The target is a cupin domain-containing protein from Solirubrobacterales.

Target sequence: MRWDDQEFTEVRPGIFGATIDSDQLTVTVYRYEPGCAWETHEHPEDQVTFIAEGGTVDFVVDGRPAPMSAGELAVIPGGVPHSATVAADGERVISVNVWRLRSRTP

Starting nanobody, numbered sequentially along the chain: QVKLEESGGGLVQAGGSLRLSCAASGSTSGIRIMGWFRQAPGKEREFVADIRTINDRTYYADSVKGRFTIYRDNYKNTVYLQMNSLKPEDTAVYYCNALDVLAPEYYWGQGTQVTVSS

All structures and binding outcomes here are computer predictions, not measurements.

## Round 1

Is R32H+L102R a neutral change as far as binding goes?

Prediction: No, it is highly detrimental.

In the starting binder, Arg32 in CDR1 forms a salt bridge with target Asp21 and a hydrogen bond with Thr19. Leu102 in CDR3 rests on target Gly17, Ala18, Thr19 and Thr28, its backbone bonding to Tyr30. The variant has no reliable pose, but a charged arginine plausibly suits that patch of small residues poorly.

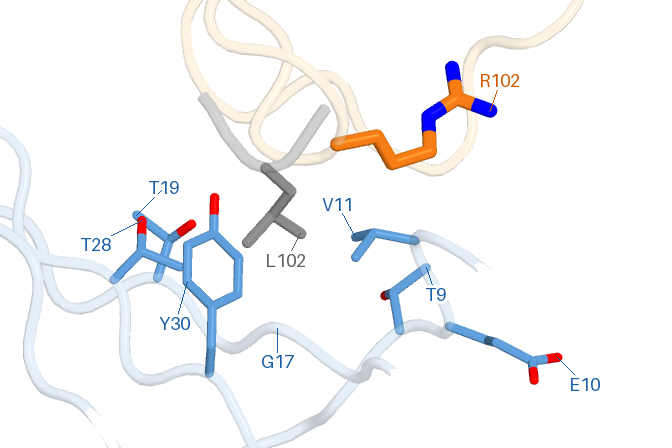
L102R near target Gly17, Thr19, Thr28 and Tyr30, with the old side chain gray, the new one orange and the target blue. Here and below, any dashes link polar atoms that lie close in one sampled model; only those that persist from model to model count as bonds in the text.

## Round 2

Claim: A103Q+P104E binds better than the running best. Agree or disagree?

Prediction: Agree, it binds better and becomes the running best.

Binder Ala103 bonds to target Arg12 through its backbone, and Gln103 also bonds to that arginine. Pro104 only leans on target Trp99, whereas Glu104 adds packing against Tyr30, Trp38 and His41 and hydrogen bonds to Tyr30 and His41. A carboxylate probably suits these hydrogen-bond donors, though either edit may contribute.

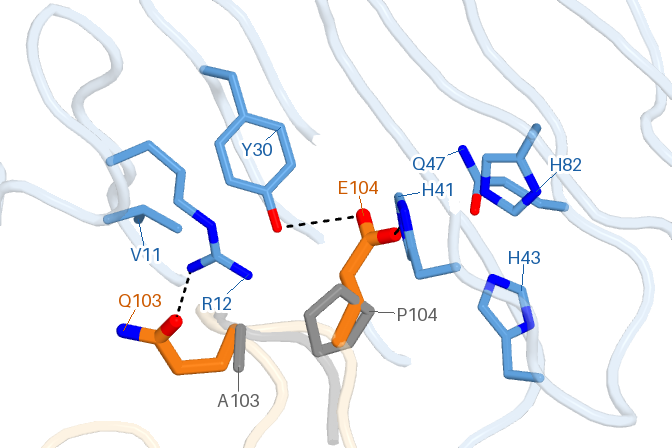
A103Q+P104E with target Arg12, Tyr30 and His41.

## Round 3

What affinity change is expected for R57I+E105Q?

Prediction: None to speak of, so the running best stays.

Binder Arg57 in CDR2 gives up its salt bridge to target Asp23, while Gln105 removes a negative charge near target Glu39. Neither new residue makes a lasting contact. The effects may cancel, or both may be minor.

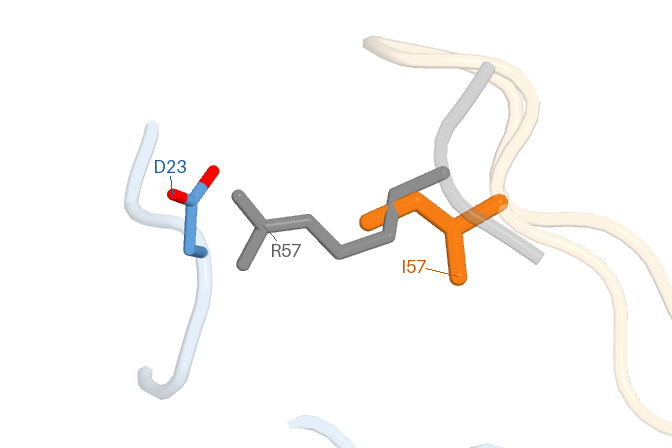
R57I beside target Asp23.

## Round 4

Does L102M+Y106L leave binding unchanged?

Prediction: No, binding drops sharply.

Binder Tyr106 in CDR3 lies against target Pro44 and Glu45 and hydrogen-bonds to Glu45, which a leucine side chain cannot do. Methionine also changes the shape of the Leu102 contact. With no dependable pose, the cause remains uncertain.

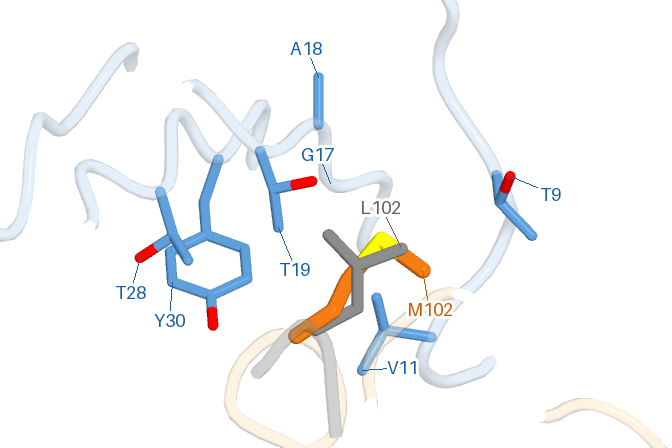
L102M near target Gly17, Ala18 and Thr19.

## Round 5

Pick the right word for the binding of I54K+E104L: stronger or weaker?

Prediction: Much weaker.

Binder Ile54 in CDR2 touches target Asp21, but Lys54 finds no stable partner despite its opposite charge. Leu104 packs against target Thr26, His43, Glu45 and Trp99, without the glutamate's bonds to Tyr30 and His41. The binder's Arg32 salt bridge also disappears. Nonpolar packing seems a poor substitute for these polar contacts.

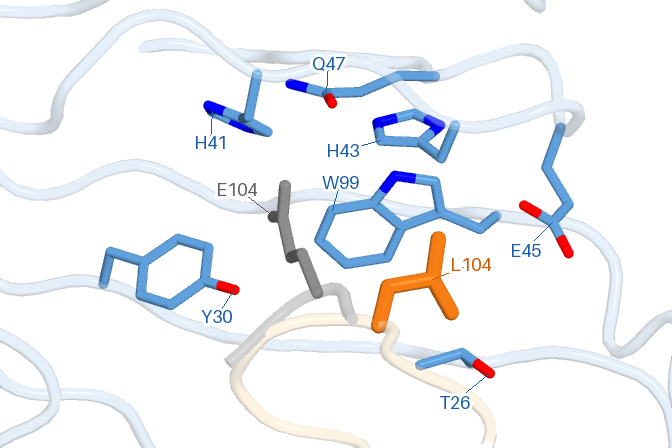
E104L among target Tyr30, His41, His43 and Trp99.

## Round 6

If we introduce N97D+Y106W, should we expect the binder to improve?

Prediction: No, expect a decline.

At the base of CDR3, binder Asn97 bonds to target Arg102, and Asp97 instead forms a salt bridge with Arg104. Trp106 keeps the tyrosine's Pro44 contact and Glu45 bond. Binder Ile33 loses touch with target Arg102, but the contacts do not clearly explain the decline.

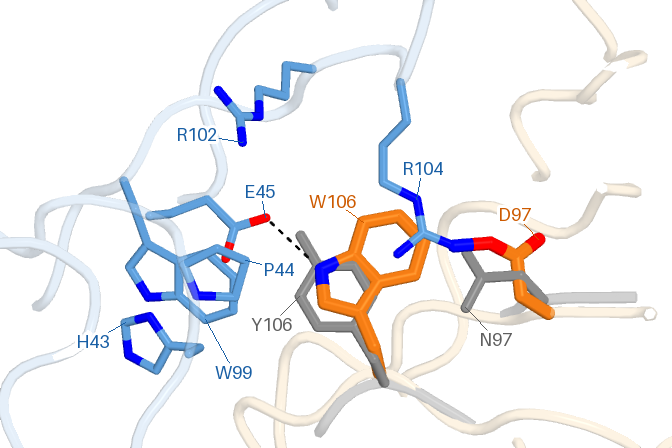
N97D+Y106W with target Pro44, Glu45, Arg102 and Arg104.

## Round 7

Is Y59R+E104L neutral for binding?

Prediction: No, it is very damaging.

Binder Tyr59 in CDR2 bonds to target Asp23 and rests on Arg104. Arg59 loses both contacts and brings a positive charge near target Arg102. Leu104 touches target Trp38 and Trp99 but again lacks the glutamate's hydrogen bonds. Repulsion and lost bonds may both matter.

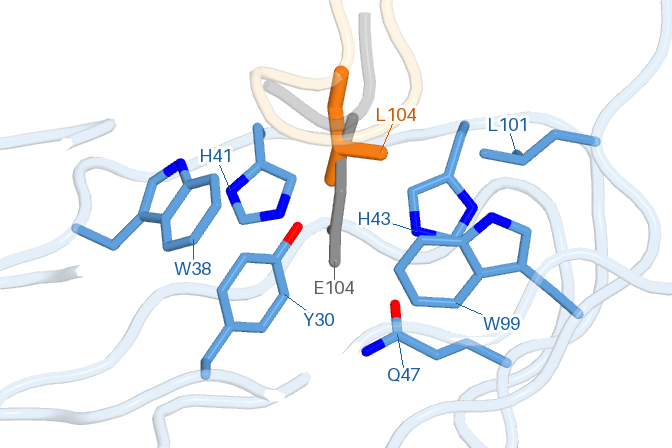
E104L with target Tyr30, Trp38, His41 and Trp99.

## Round 8

Claim: R32Y+L102S beats the running best. Agree or disagree?

Prediction: Disagree; it binds far worse.

Binder Tyr32 lacks the charge to pair with target Asp21, and Ser102 offers little surface to cover Gly17, Ala18 and Thr19. These explanations are chemical inference, since the variant cannot be placed with confidence.

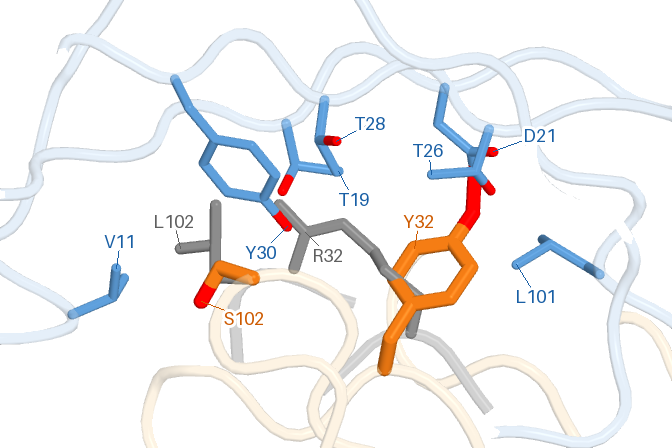
R32Y+L102S near target Thr19, Asp21 and Tyr30.

## Round 9

How is affinity expected to change with L102M+Y106I?

Prediction: A large decrease.

Binder Met102 keeps the leucine's Gly17 and Thr19 contacts and its backbone bond to Tyr30, leaving Ala18 for target Thr9 and Val11. Ile106 touches target His43 and Pro44 but loses Glu45. That missing bond may matter, although methionine is shared with round 4 and could also be responsible.

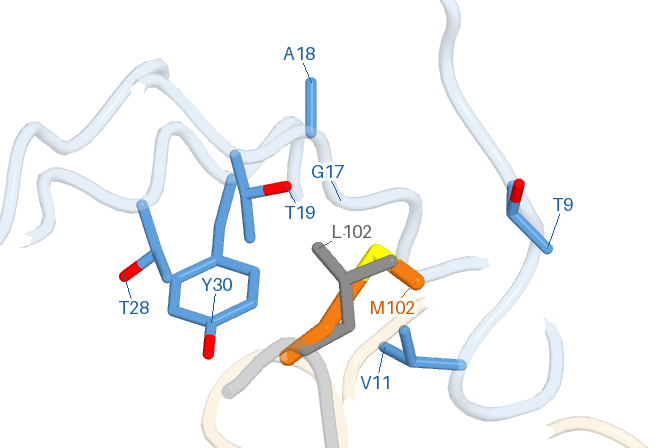
L102M with target Thr9, Val11, Gly17 and Thr19.

## Round 10

Does binding stay the same with R32Q+Y59F?

Prediction: No, it goes down.

Binder Gln32 only grazes target Thr19, and the salt bridge to Asp21 is gone. Phe59 still rests on target Arg104 but has no hydroxyl for Asp23. Losing partners for both aspartates is a plausible cause.

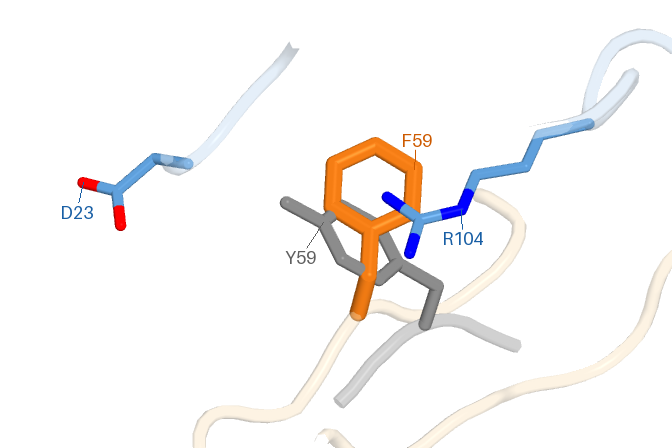
Y59F between target Asp23 and Arg104.

## Round 11

Is the binding of N97G+Y106N stronger or weaker?

Prediction: Weaker.

Binder Gly97 loses the asparagine's bond to target Arg102. Asn106 merely brushes target Pro44 and misses Glu45. Both replacements are smaller and probably cannot reach the old partners.

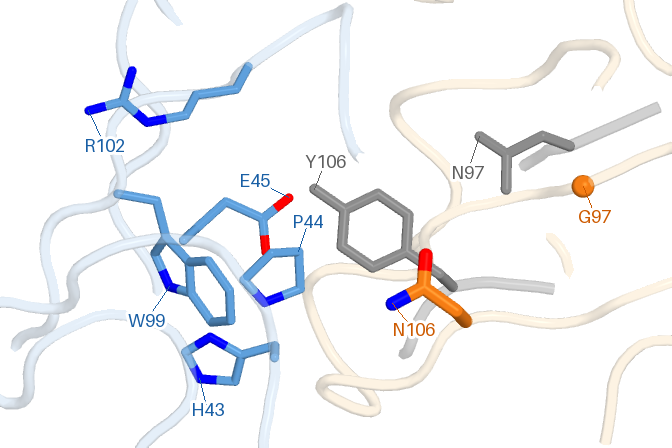
N97G+Y106N near target Pro44, Glu45 and Arg102.

## Round 12

Should we expect L102Y+Q103F to improve the binder?

Prediction: No, expect a steep decline.

No convincing pose emerges. Binder Tyr102 may fit the leucine's site beside target Gly17 and Thr19 poorly, and the ring of Phe103 cannot replace the glutamine's hydrogen bond to target Arg12.

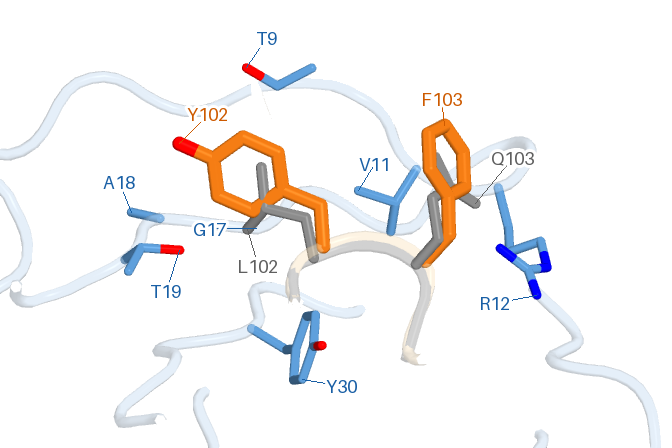
L102Y+Q103F near target Arg12, Gly17 and Thr19.

## Round 13

Is N97D+E104T a neutral change?

Prediction: No, it is detrimental.

Binder Asp97 turns the hydrogen bond with target Arg102 into a salt bridge. Thr104 retains only target Trp99, losing Tyr30, Trp38 and His41. Threonine is polar but probably too short for this pocket, and the new ion pair does not appear to compensate.

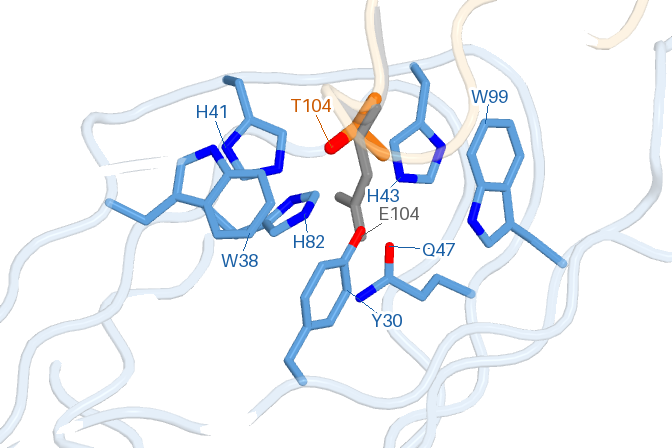
E104T among target Tyr30, Trp38, His41 and Trp99.

## Round 14

Claim: Q103P+E104P is a better binder than the running best. Agree or disagree?

Prediction: Disagree; it binds much worse.

Binder Pro103 touches target Trp38 instead of bonding to Arg12. Pro104 rests on target His43 and Trp99 without the glutamate's bonds. Binder Leu102 also loses its backbone bond to target Tyr30, suggesting that consecutive prolines distort the loop.

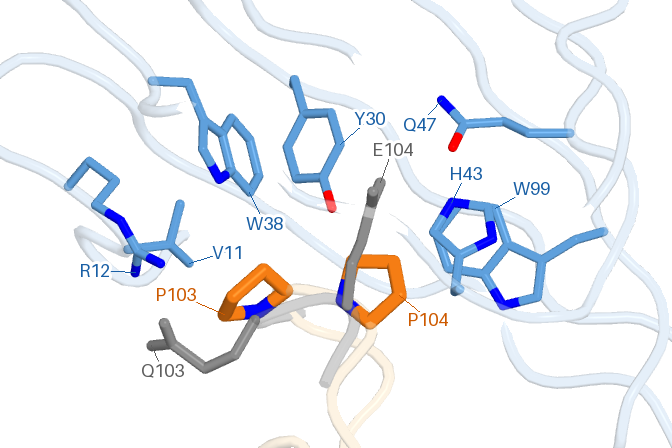
Q103P+E104P with target Arg12, Trp38, His43 and Trp99.

## Round 15

What affinity change is expected for R52L+Y59G+V101L+E105Q?

Prediction: An increase, making this the running best.

In CDR2, Leu52 removes a positive charge near target Arg104 and extends packing from target Leu101 to Arg102. Gly59 gives up the tyrosine's contacts, while framework Phe47 gains target Thr105 and Pro106.

In CDR3, Val101 packs only against target Thr26, whereas binder Leu101 also reaches target Thr28, Trp99 and Leu101. Gln105 removes the charge near target Glu39. Fuller packing and less repulsion probably help, but no edit can be credited alone.

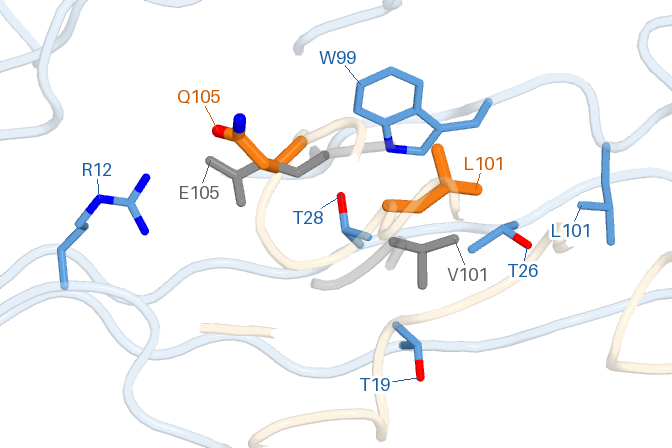
V101L+E105Q with target Arg12, Thr26, Thr28, Trp99 and Leu101.

## Round 16

Does G35D+G59Y leave binding unchanged?

Prediction: No, binding falls.

Binder Gly35 in CDR1 hardly meets target Arg104. Asp35 forms a salt bridge with it, but binder Asp50 loses its own, so the aspartates may compete. Tyr59 packs against target Ser103 and Thr105, which glycine only skims, while binder Phe47 loses target Pro106.

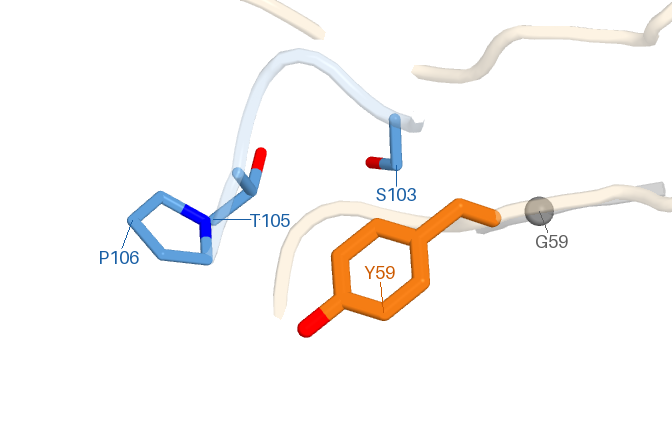
G59Y beside target Ser103, Thr105 and Pro106.

## Round 17

Pick the word for the binding of G35D+L101E: stronger or weaker?

Prediction: Far weaker.

This time binder Asp35 has no consistent partner. Glu101 bonds to target Thr26 but abandons the leucine's contacts with target Thr28, Trp99 and Leu101. A charge probably suits this largely nonpolar surface poorly, though Asp35 may share the blame.

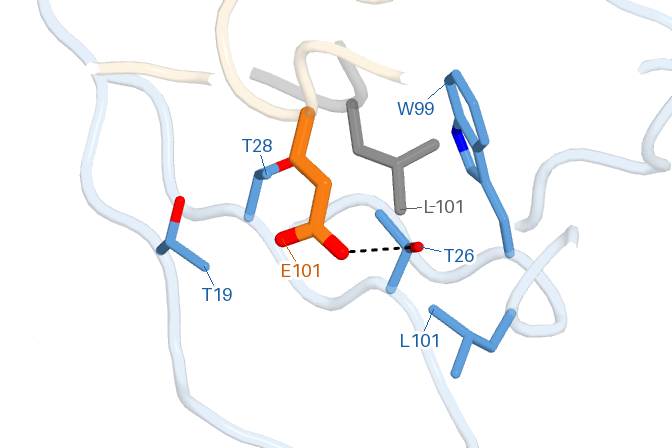
L101E with target Thr26, Thr28, Trp99 and Leu101.

## Round 18

If we introduce G30S+D56N, should the binder improve?

Prediction: Yes, expect an improvement, and both edits are kept.

Neither Gly30 in CDR1 nor Asp56 in CDR2 holds a target contact. Ser30 just grazes target Thr19, and Asn56 stays unengaged. Elsewhere, binder Arg57 regains its salt bridge to target Asp23 and Leu102 gains Thr28, while Arg32 and Leu102 lose interactions with Thr19. The direct contacts do not explain the gain, which may reflect loop positioning.

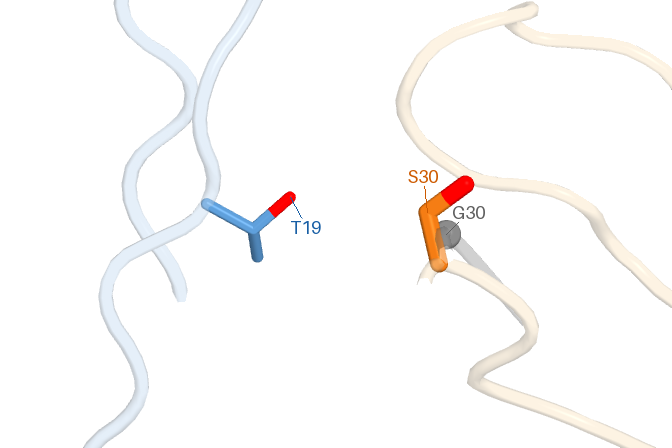
G30S beside target Thr19.

## What the predictions favor

The best design overall comes from round 18 and is predicted to bind far better than the start, with a confidently modelled interface. It carries G30S+R52L+D56N+Y59G+V101L+A103Q+P104E+E105Q.

Final sequence: QVKLEESGGGLVQAGGSLRLSCAASGSTSSIRIMGWFRQAPGKEREFVADILTINNRTGYADSVKGRFTIYRDNYKNTVYLQMNSLKPEDTAVYYCNALDLLQEQYYWGQGTQVTVSS

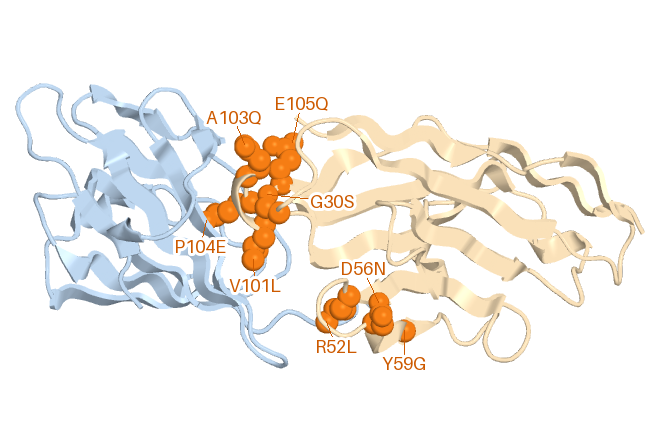
The final complex, with the target pale blue, the binder pale orange and changed side chains as orange spheres.

The predictions favor an interface centred on CDR3, although edits always come in groups, so individual preferences are inferred. Binder positions 101 and 102 suit leucines, covering the target surface from Gly17 and Ala18 across Thr26 and Thr28 to Trp99. Position 103 suits a hydrogen-bond partner for target Arg12. Position 104 favors glutamate, which in the final model bonds to target Tyr30, His41, His43, His82 and Asn97. Position 106 favors tyrosine against target Pro44 and Glu45.

Around this core, binder Arg32 pairs with target Asp21, while binder Phe47, Asp50 and Leu52 hold the target's tail from Leu101 to Pro106.

The predictions argue against replacing binder Arg32, Leu102 or Tyr106, putting a short or nonpolar side chain at 104, or adding an acid at 35, 97 or 101. They also discourage positive charges near the tail's arginines, and a new salt bridge alone is no assurance of better predicted binding.